Designing a nanobody against a bacterial rhodanese-related sulfurtransferase

The target is a rhodanese-related sulfurtransferase from bacteria, possibly a single domain of the full protein.

Target sequence: MSGKYFQMDNRQLQDFLAAGGALVDIRREEEWQQTGIVAGSELLTFFAADGSSHPEGWLKELDRLVPLEQPLALICRTGYRTGLICDFLTEVSKRKKIYNVTNGIFGWLAEQFPVVNVHLQAK

Starting nanobody (VHH): QWQLVESGGGLVQAGGSLRLSCTASGFSLSDYDLGWYRQTAGNEREWVAFITTGGRTNYADSVKGRFTISRDNAKNTVYLQMNSLKPEDTAVYYCAARFVGVSVILGQRRYWGQGTPVTVSS

The predicted pose of the binder on its target:
């Protein structure tokens, strides 16, 4: 059953970030390269290309990056994947301020908000 | 190696002042929003202060009017000036950097320090 998380539109996301809230982009590297990211995003892939995930390992890294009391927003392409992850977090995490960016990066782009270009590290 | 290194922590008497510094090595802070956090033993980490690249600041209610965050991009350093200190300000203080520039190289955006302890005695 769902715990409590909230939806967040693009204007609310801007205010959230300016006030020091943490945004985590759960997409894959190629997706970040294709669209860019919202400025200030932490980048932490949840689902591999084949759809698999390691939720406990992902949560451990999230907790290292974002203090438990810091408000947390999640973004993916359309909001669908992050809806699933928010459900997971409300079941297993003590975090109380969890937000889903309603329409993802595609909604952000559709409303012509700016993105940061992402470059891969040299290998 | 890219790191944030906090300094300036220590023991201070209630009512006193302390200035924390956090210096980046291996990268420039000019394209980063910066923040300070604190954690006491047995408690969860608390956000304290935040400063944007443009200099806009925001503070937790518990420190407003007493703490000031500032940045000096030429010294690659963020500061937390802590005045009118109280015993409840006792904590390990951490800084963190969040990338907000126009282009980012993957792997360069997740910077935060190891912490500097502050003890405020009565």

Numbering runs sequentially along each chain and follows no antibody scheme. The site includes a helix end and the loop after it (target L17 to G21), a loop region from target I37 to L43, a patch around target P67, and a strand leading into the tail (target V116 to Q121).

In the starting design, the nanobody's third binding loop, CDR3, pairs its backbone with that strand and also reaches target G40, E42 and L43. CDR2 covers the helix end, and the framework rests on target P67 and L68. All structures and outcomes here are computed, with effects judged by a predicted interface score and none confirmed by experiment. Each round makes one or more substitutions in the template, the best nanobody so far, and is compared with it.

1. N58→T changes a CDR2 asparagine that hydrogen-bonds to the backbone of target A19. The variant ranks worse, and the starting design remains the template. The prediction cannot place the variant reliably, so its contacts are unknown. Threonine holds its polar group closer to the main chain and may fall short of the target backbone.

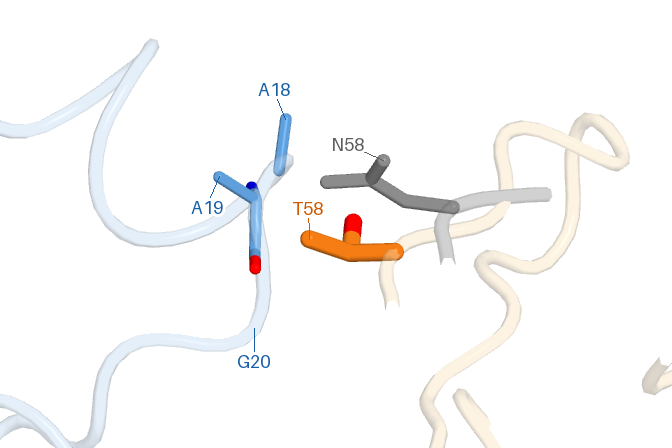
N58→T near target A18, A19 and G20, with the old side chain in gray, the new one in orange and target residues in blue. These views use one predicted model apiece and draw its polar contacts as dashes; the description keeps to bonds found in a majority of the models.

2. Q108→L replaces a CDR3 glutamine that has no consistent contact with the target. The modelled interface deteriorates, and the glutamine stays. No dependable binding position emerges, and the contacts do not explain the loss.

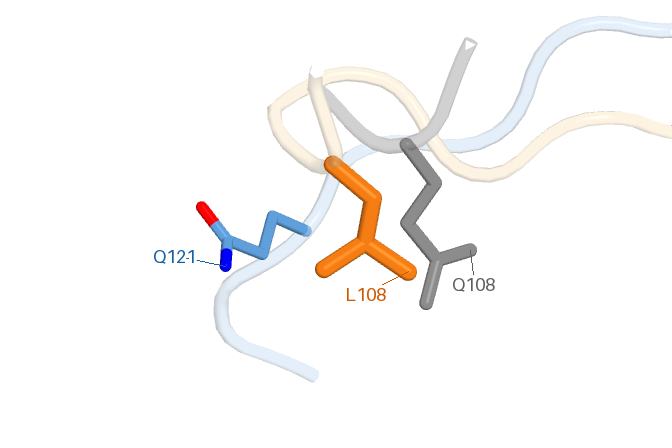
Q108→L, shown with target Q121.

3. F50→Y and V100→K are made together. In CDR2, F50 lies against target A18, A19 and G20, while V100 in CDR3 touches target A39. Predicted binding is much weaker, and the pair is dropped. The variant's placement is uncertain. Both substitutions bring polar groups to contacts with small residues that offer little compensation for lost water, but either could be responsible.

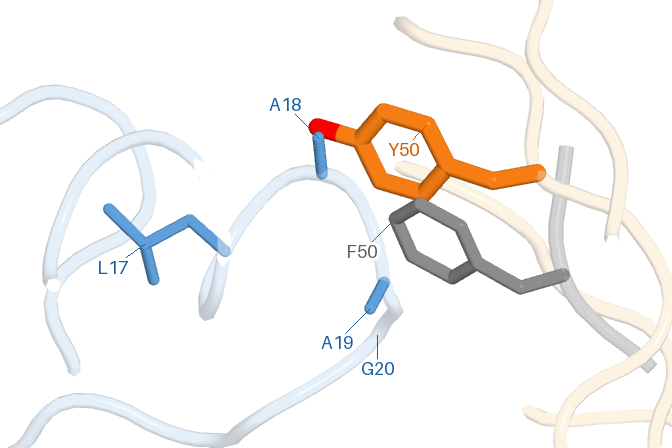
F50→Y beside target L17, A18, A19 and G20.

4. R109→F exchanges a CDR3 arginine that hydrogen-bonds to the backbone of target L43. The modelled interface improves, and this variant becomes the template. F109 packs against target I37 and L43. Elsewhere, binder S103 gains a hydrogen bond to target H119, and binder V104 loses its contact with target V118. Covering those aliphatic target side chains with a nonpolar group is probably worth more than the arginine's hydrogen bond.

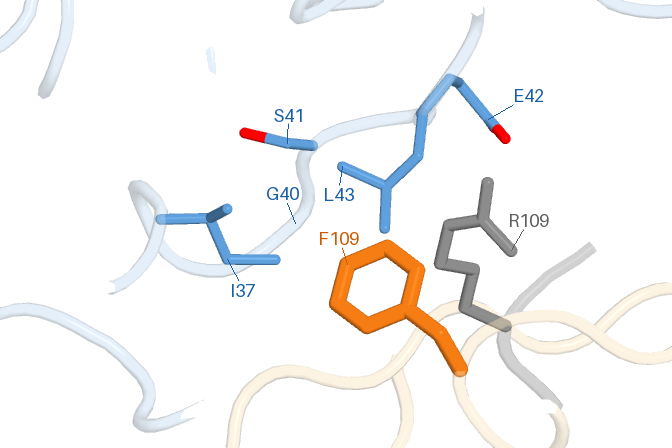
R109→F among target I37, G40, S41, E42 and L43.

5. V102→M and V104→Y alter the stretch of CDR3 paired with the target strand. Both valines make backbone hydrogen bonds with target N117, and V104 also pairs with target H119 and touches target V116. The variant is far inferior by the score and is set aside. It has no reliable docked position. Valine's β-branched side chain favors an extended backbone, so the replacements may loosen the pairing or simply be too bulky. Their effects cannot be separated.

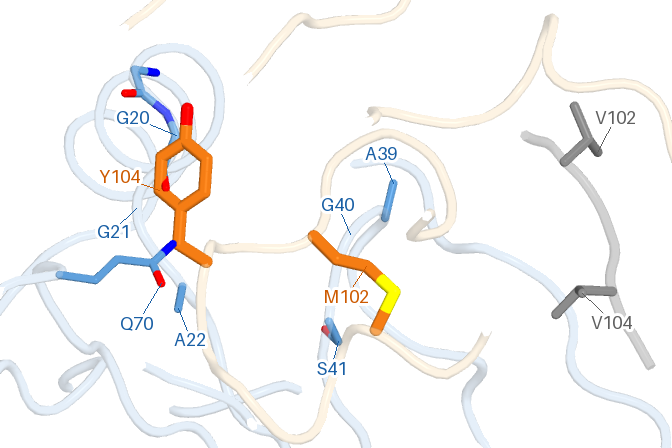
V102→M and V104→Y laid onto the template's pose, with target residues including A22, A39, G40 and Q70.

6. V100→T changes the valine that rests on target A39. The modelled interaction gets much weaker, so valine is retained. The prediction settles on no clear arrangement. Threonine has nearly the same shape, with a hydroxyl in place of a methyl, which suggests that nonpolar character matters here. That reading also fits the lysine in round 3.

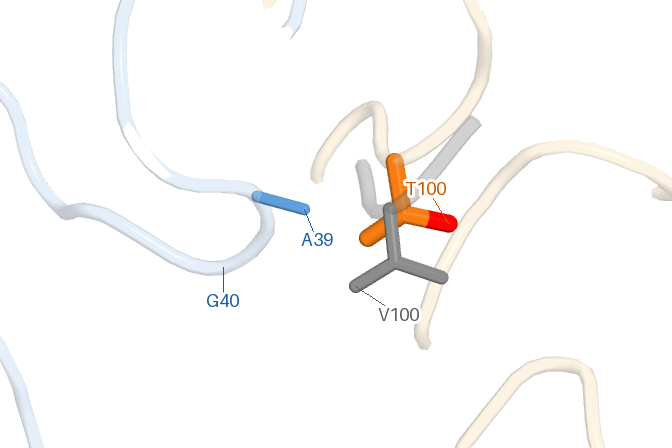
V100→T next to target A39 and G40.

7. F50→L replaces the CDR2 ring, which in the present template touches target G20. This design ranks far worse and is discarded. Its contacts cannot be read with confidence. Leucine is hydrophobic too, but it may lack the broad, flat face needed to cover the exposed backbone at a glycine.

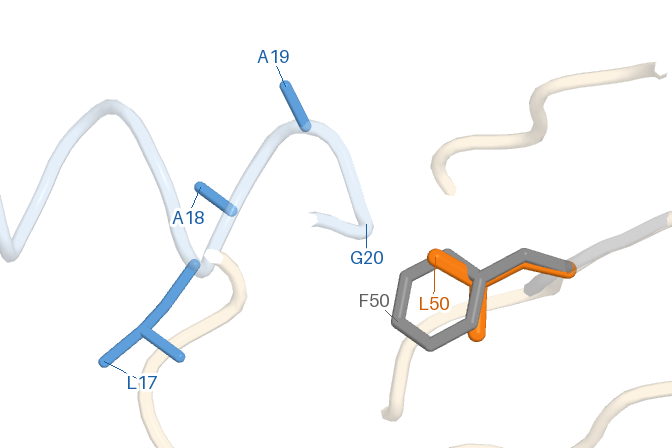
F50→L overlaid on the template's pose, near target L17 to G20.

8. F109→Y adds a hydroxyl to the ring that lies against target I37 and L43. The modelled interface deteriorates sharply, and the template keeps F109. With no trustworthy pose, the cause can only be inferred: the hydroxyl may be crowded or buried without a partner. Like round 4, this points to a preference for a nonpolar side chain.

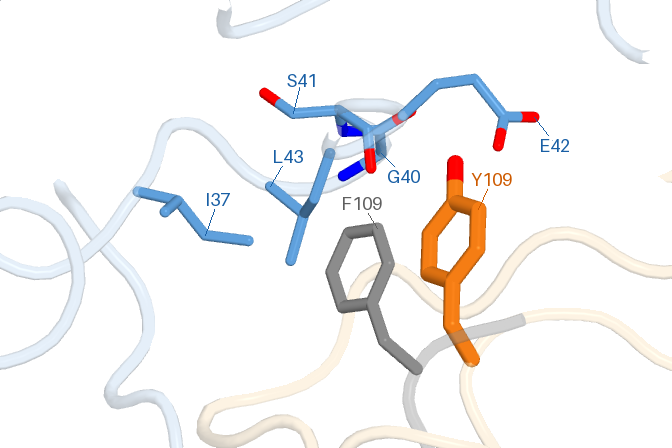
F109→Y with target I37, E42 and L43.

9. R98→K changes the CDR3 arginine that hydrogen-bonds to the backbone of target L17 and G21 and leans on target G40. Predicted binding becomes far weaker, and arginine stays. The variant cannot be placed with confidence. Lysine preserves the charge, so the likely loss is the longer reach and flat guanidinium group that let arginine bridge separate backbone carbonyls.

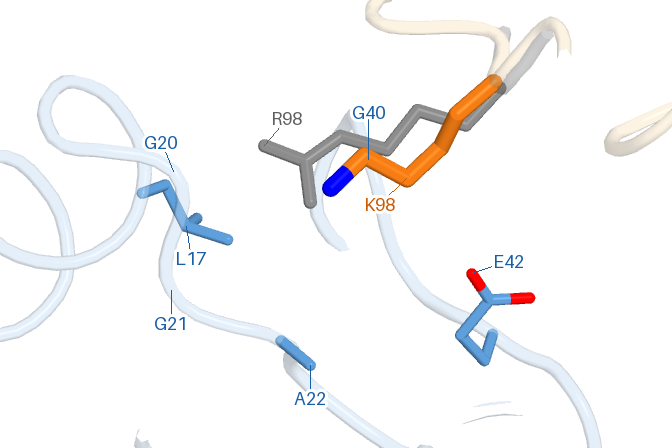
R98→K laid onto the template's pose, with target L17, G21 and G40.

10. F109→L and R110→N change neighbors in CDR3. F109 contacts target I37 and L43, while R110 lies against target E42 and forms a salt bridge with it. By the score the pair is far inferior, and the template is unchanged. No convincing complex is predicted. Losing the salt bridge is a plausible cause, although this round alone cannot tell the two substitutions apart.

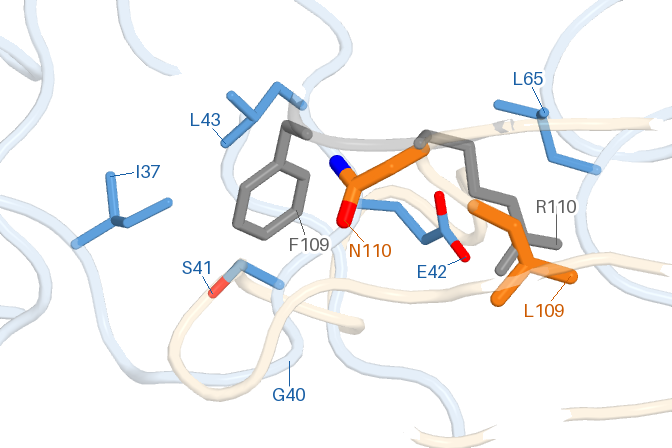
F109→L and R110→N superimposed on the template's pose, near target I37, E42 and L43.

11. V102→S replaces a valine whose backbone hydrogen-bonds with that of target N117. The variant ranks much worse and is not kept. Its binding position is unresolved. Serine has the same backbone groups but is more flexible, so valine may serve to hold the loop in shape. The unbranched methionine of round 5 is consistent with this idea.

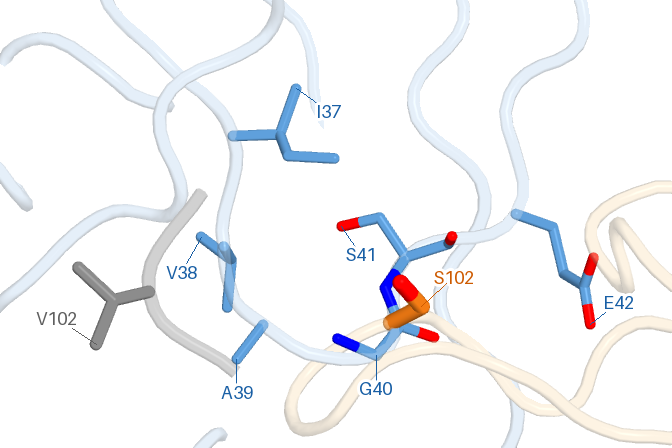
V102→S laid onto the template's pose, with target I37 to E42.

12. I105→L and F109→L place leucines at two CDR3 positions. I105 touches target Q121 and A122, and F109 touches target I37 and L43. The modelled interaction gets much stronger, and both substitutions enter the template. L105 keeps its partners and adds target H119, while L109 covers the same residues as the ring did. Framework W47 gains contact with target Q70, and binder V104 loses contact with target V116. Leucine may fit one or both sites more comfortably, but neither substitution is tested alone. Since L109 is acceptable here, R110→N becomes the likelier cause of the loss in round 10.

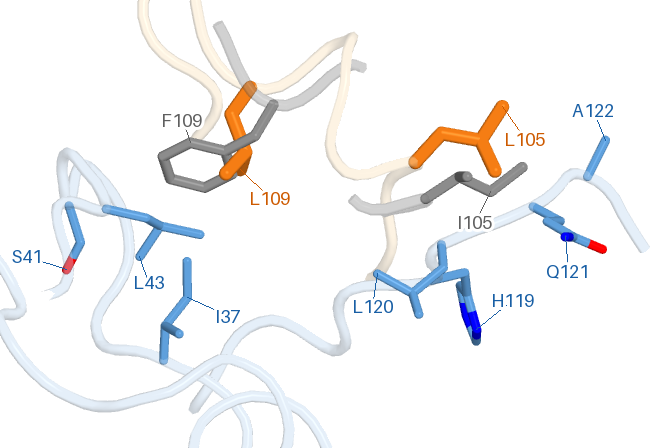
I105→L and F109→L with target I37, L43, H119, Q121 and A122.

13. R56→Y changes a CDR2 arginine that rests against target A18. Predicted binding is weaker, so R56 remains. The tyrosine still touches target A18, and framework R45 gains a hydrogen bond to the backbone of target R64. These contacts do not account for the decline, a reminder that an added hydrogen bond need not improve a design.

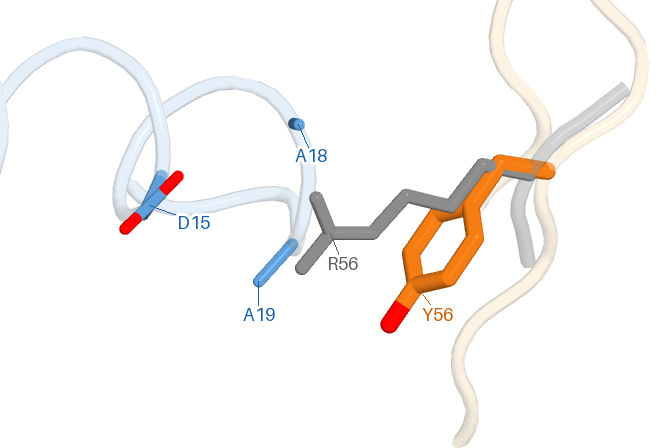
R56→Y beside target D15, A18 and A19.

14. R56→E and S103→Q replace the arginine on target A18 and the CDR3 serine that hydrogen-bonds to target H119. The modelled interface deteriorates greatly, and neither is carried forward. Both new residues lack a stable target contact, the nanobody shifts, and its W47 leaves target Q70. Glutamate might be repelled by nearby target D15, and the lost hydrogen bond may also count, but their shares are unknown.

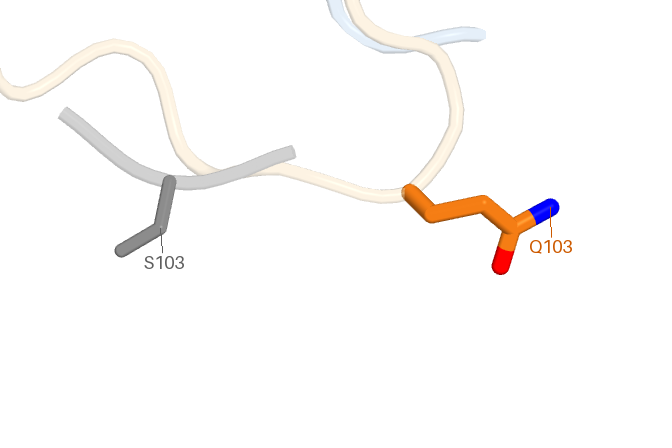
S103→Q with the template laid onto the new pose, where no target residue is close enough to be drawn.

15. N58→W replaces the asparagine that now both touches target A19 and hydrogen-bonds to its backbone. The result ranks far worse, leaving the template as it is. No reliable pose is found. Tryptophan is probably too large for this spot, and together with round 1 this suggests that asparagine's small amide suits the helix end.

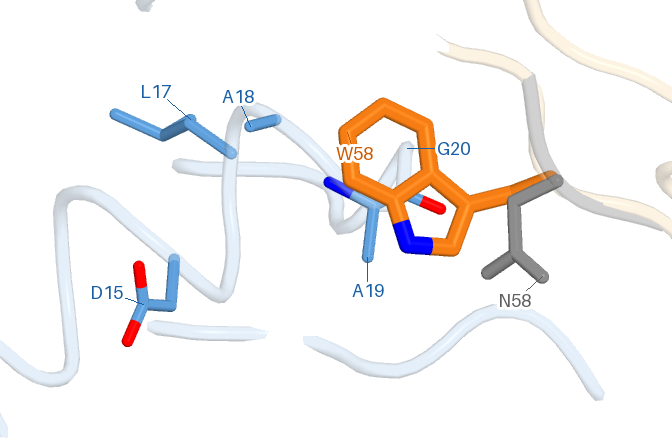
N58→W overlaid on the template's pose, near target D15, A18, A19 and G20.

16. S103→H changes the serine that hydrogen-bonds to target H119. Predicted binding is about the same, and the template keeps serine. Histidine preserves the hydrogen bond and also touches target N117, while binder V104 regains contact with target V118. The position seems to accept a larger side chain when that bond survives, though the extra packing brings no clear benefit.

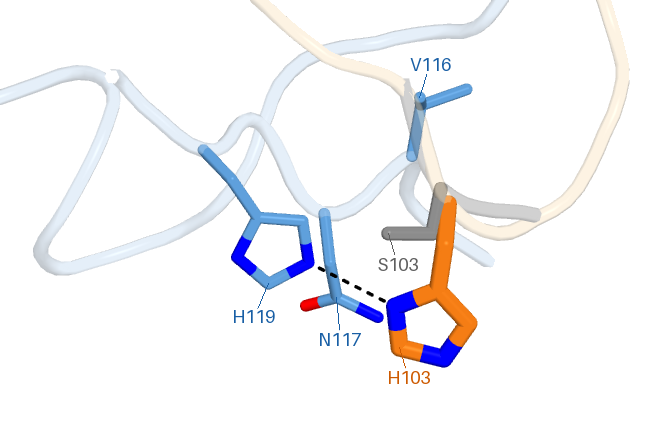
S103→H with target V116, N117 and H119.

17. R98→H replaces the arginine that links the backbone of target L17 and G21 and contacts target G40. The modelled interaction gets far weaker, and the substitution is rejected. The nanobody's placement becomes uncertain. Histidine is shorter and mostly neutral, so, like lysine, it probably cannot reproduce arginine's bridge.

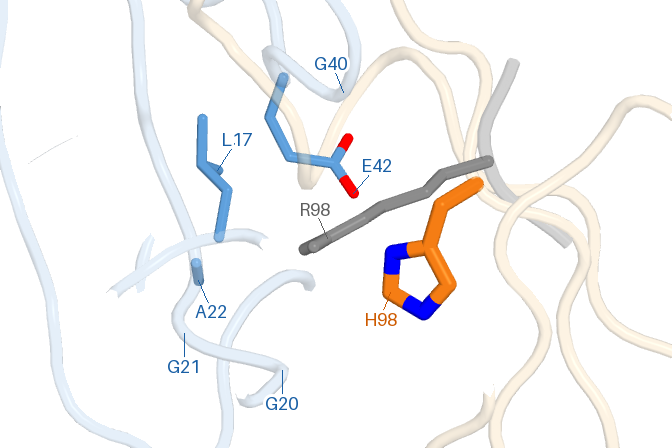
R98→H superimposed on the template's pose, with target L17, G21 and G40.

18. S103→Y and R110→Y replace the serine bonded to target H119 and the arginine paired with target E42. The variant is far inferior by the score, and the template stands. The nanobody adopts a different pose, with Y103 against target K123 and Y110 hydrogen-bonded to target E61. Losing the original polar contacts may release it from its earlier position, though neither substitution can be singled out.

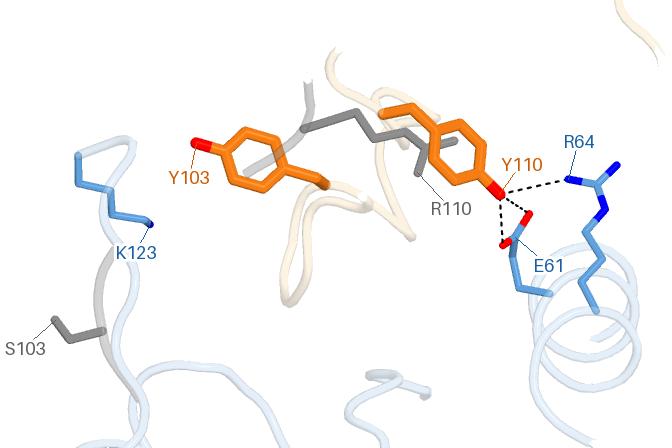
S103→Y and R110→Y with the template laid onto the new pose, near target E61, R64 and K123.

The best design overall is the template from round 12. It differs from the start by I105→L and R109→L, the latter reached by way of phenylalanine. It ranks far better than the starting nanobody, and its interface is predicted with confidence.

Final nanobody: QWQLVESGGGLVQAGGSLRLSCTASGFSLSDYDLGWYRQTAGNEREWVAFITTGGRTNYADSVKGRFTISRDNAKNTVYLQMNSLKPEDTAVYYCAARFVGVSVLLGQLRYWGQGTPVTVSS

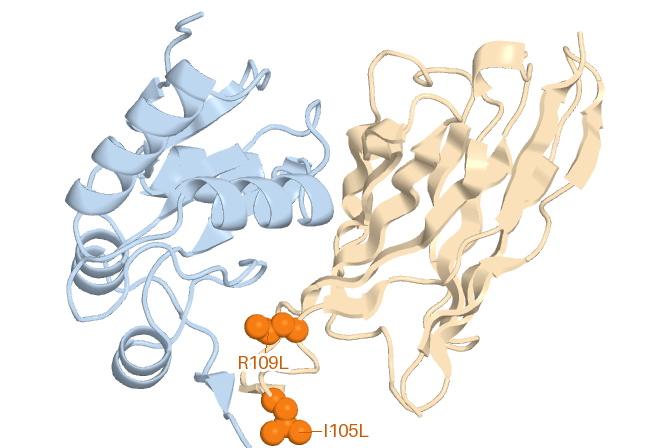
The whole final complex, with the target in pale blue, the nanobody in pale orange and its changed side chains, L105 and L109, as orange spheres.

The predictions favor a binder whose CDR3 runs along the target's strand. Binder V102, V104 and L106 make backbone hydrogen bonds along target N117 and H119, and binder F99 does the same with target G40. Side chains appear to matter even where the contact is through the backbone, since valine is much preferred to serine at binder position 102. Position 103 accepts serine or histidine, both of which hydrogen-bond to target H119.

Around this pairing, the predictions favor nonpolar packing: binder V100 on target A39, binder F50 on target A18 to G20, and a hydrophobic residue at binder position 109 on target I37 and L43. The best combination found has leucine there and at position 105, which lies along target H119, Q121 and A122. Framework Y37 and W47 add contacts with target P67 and Q70, though neither is varied.

The favored polar residues are binder R98 for the backbone of target L17 and G21, and binder N58 for that of target A19. Binder R110 opposite target E42 also looks worth keeping, although the evidence comes only from paired substitutions, and arginine ranks above tyrosine at binder position 56. The predictions argue against replacing these residues, adding a hydroxyl at binder position 100 or 109, or trading the F50 ring for leucine. On this surface, even a substitution that preserves charge or shape can greatly weaken predicted binding.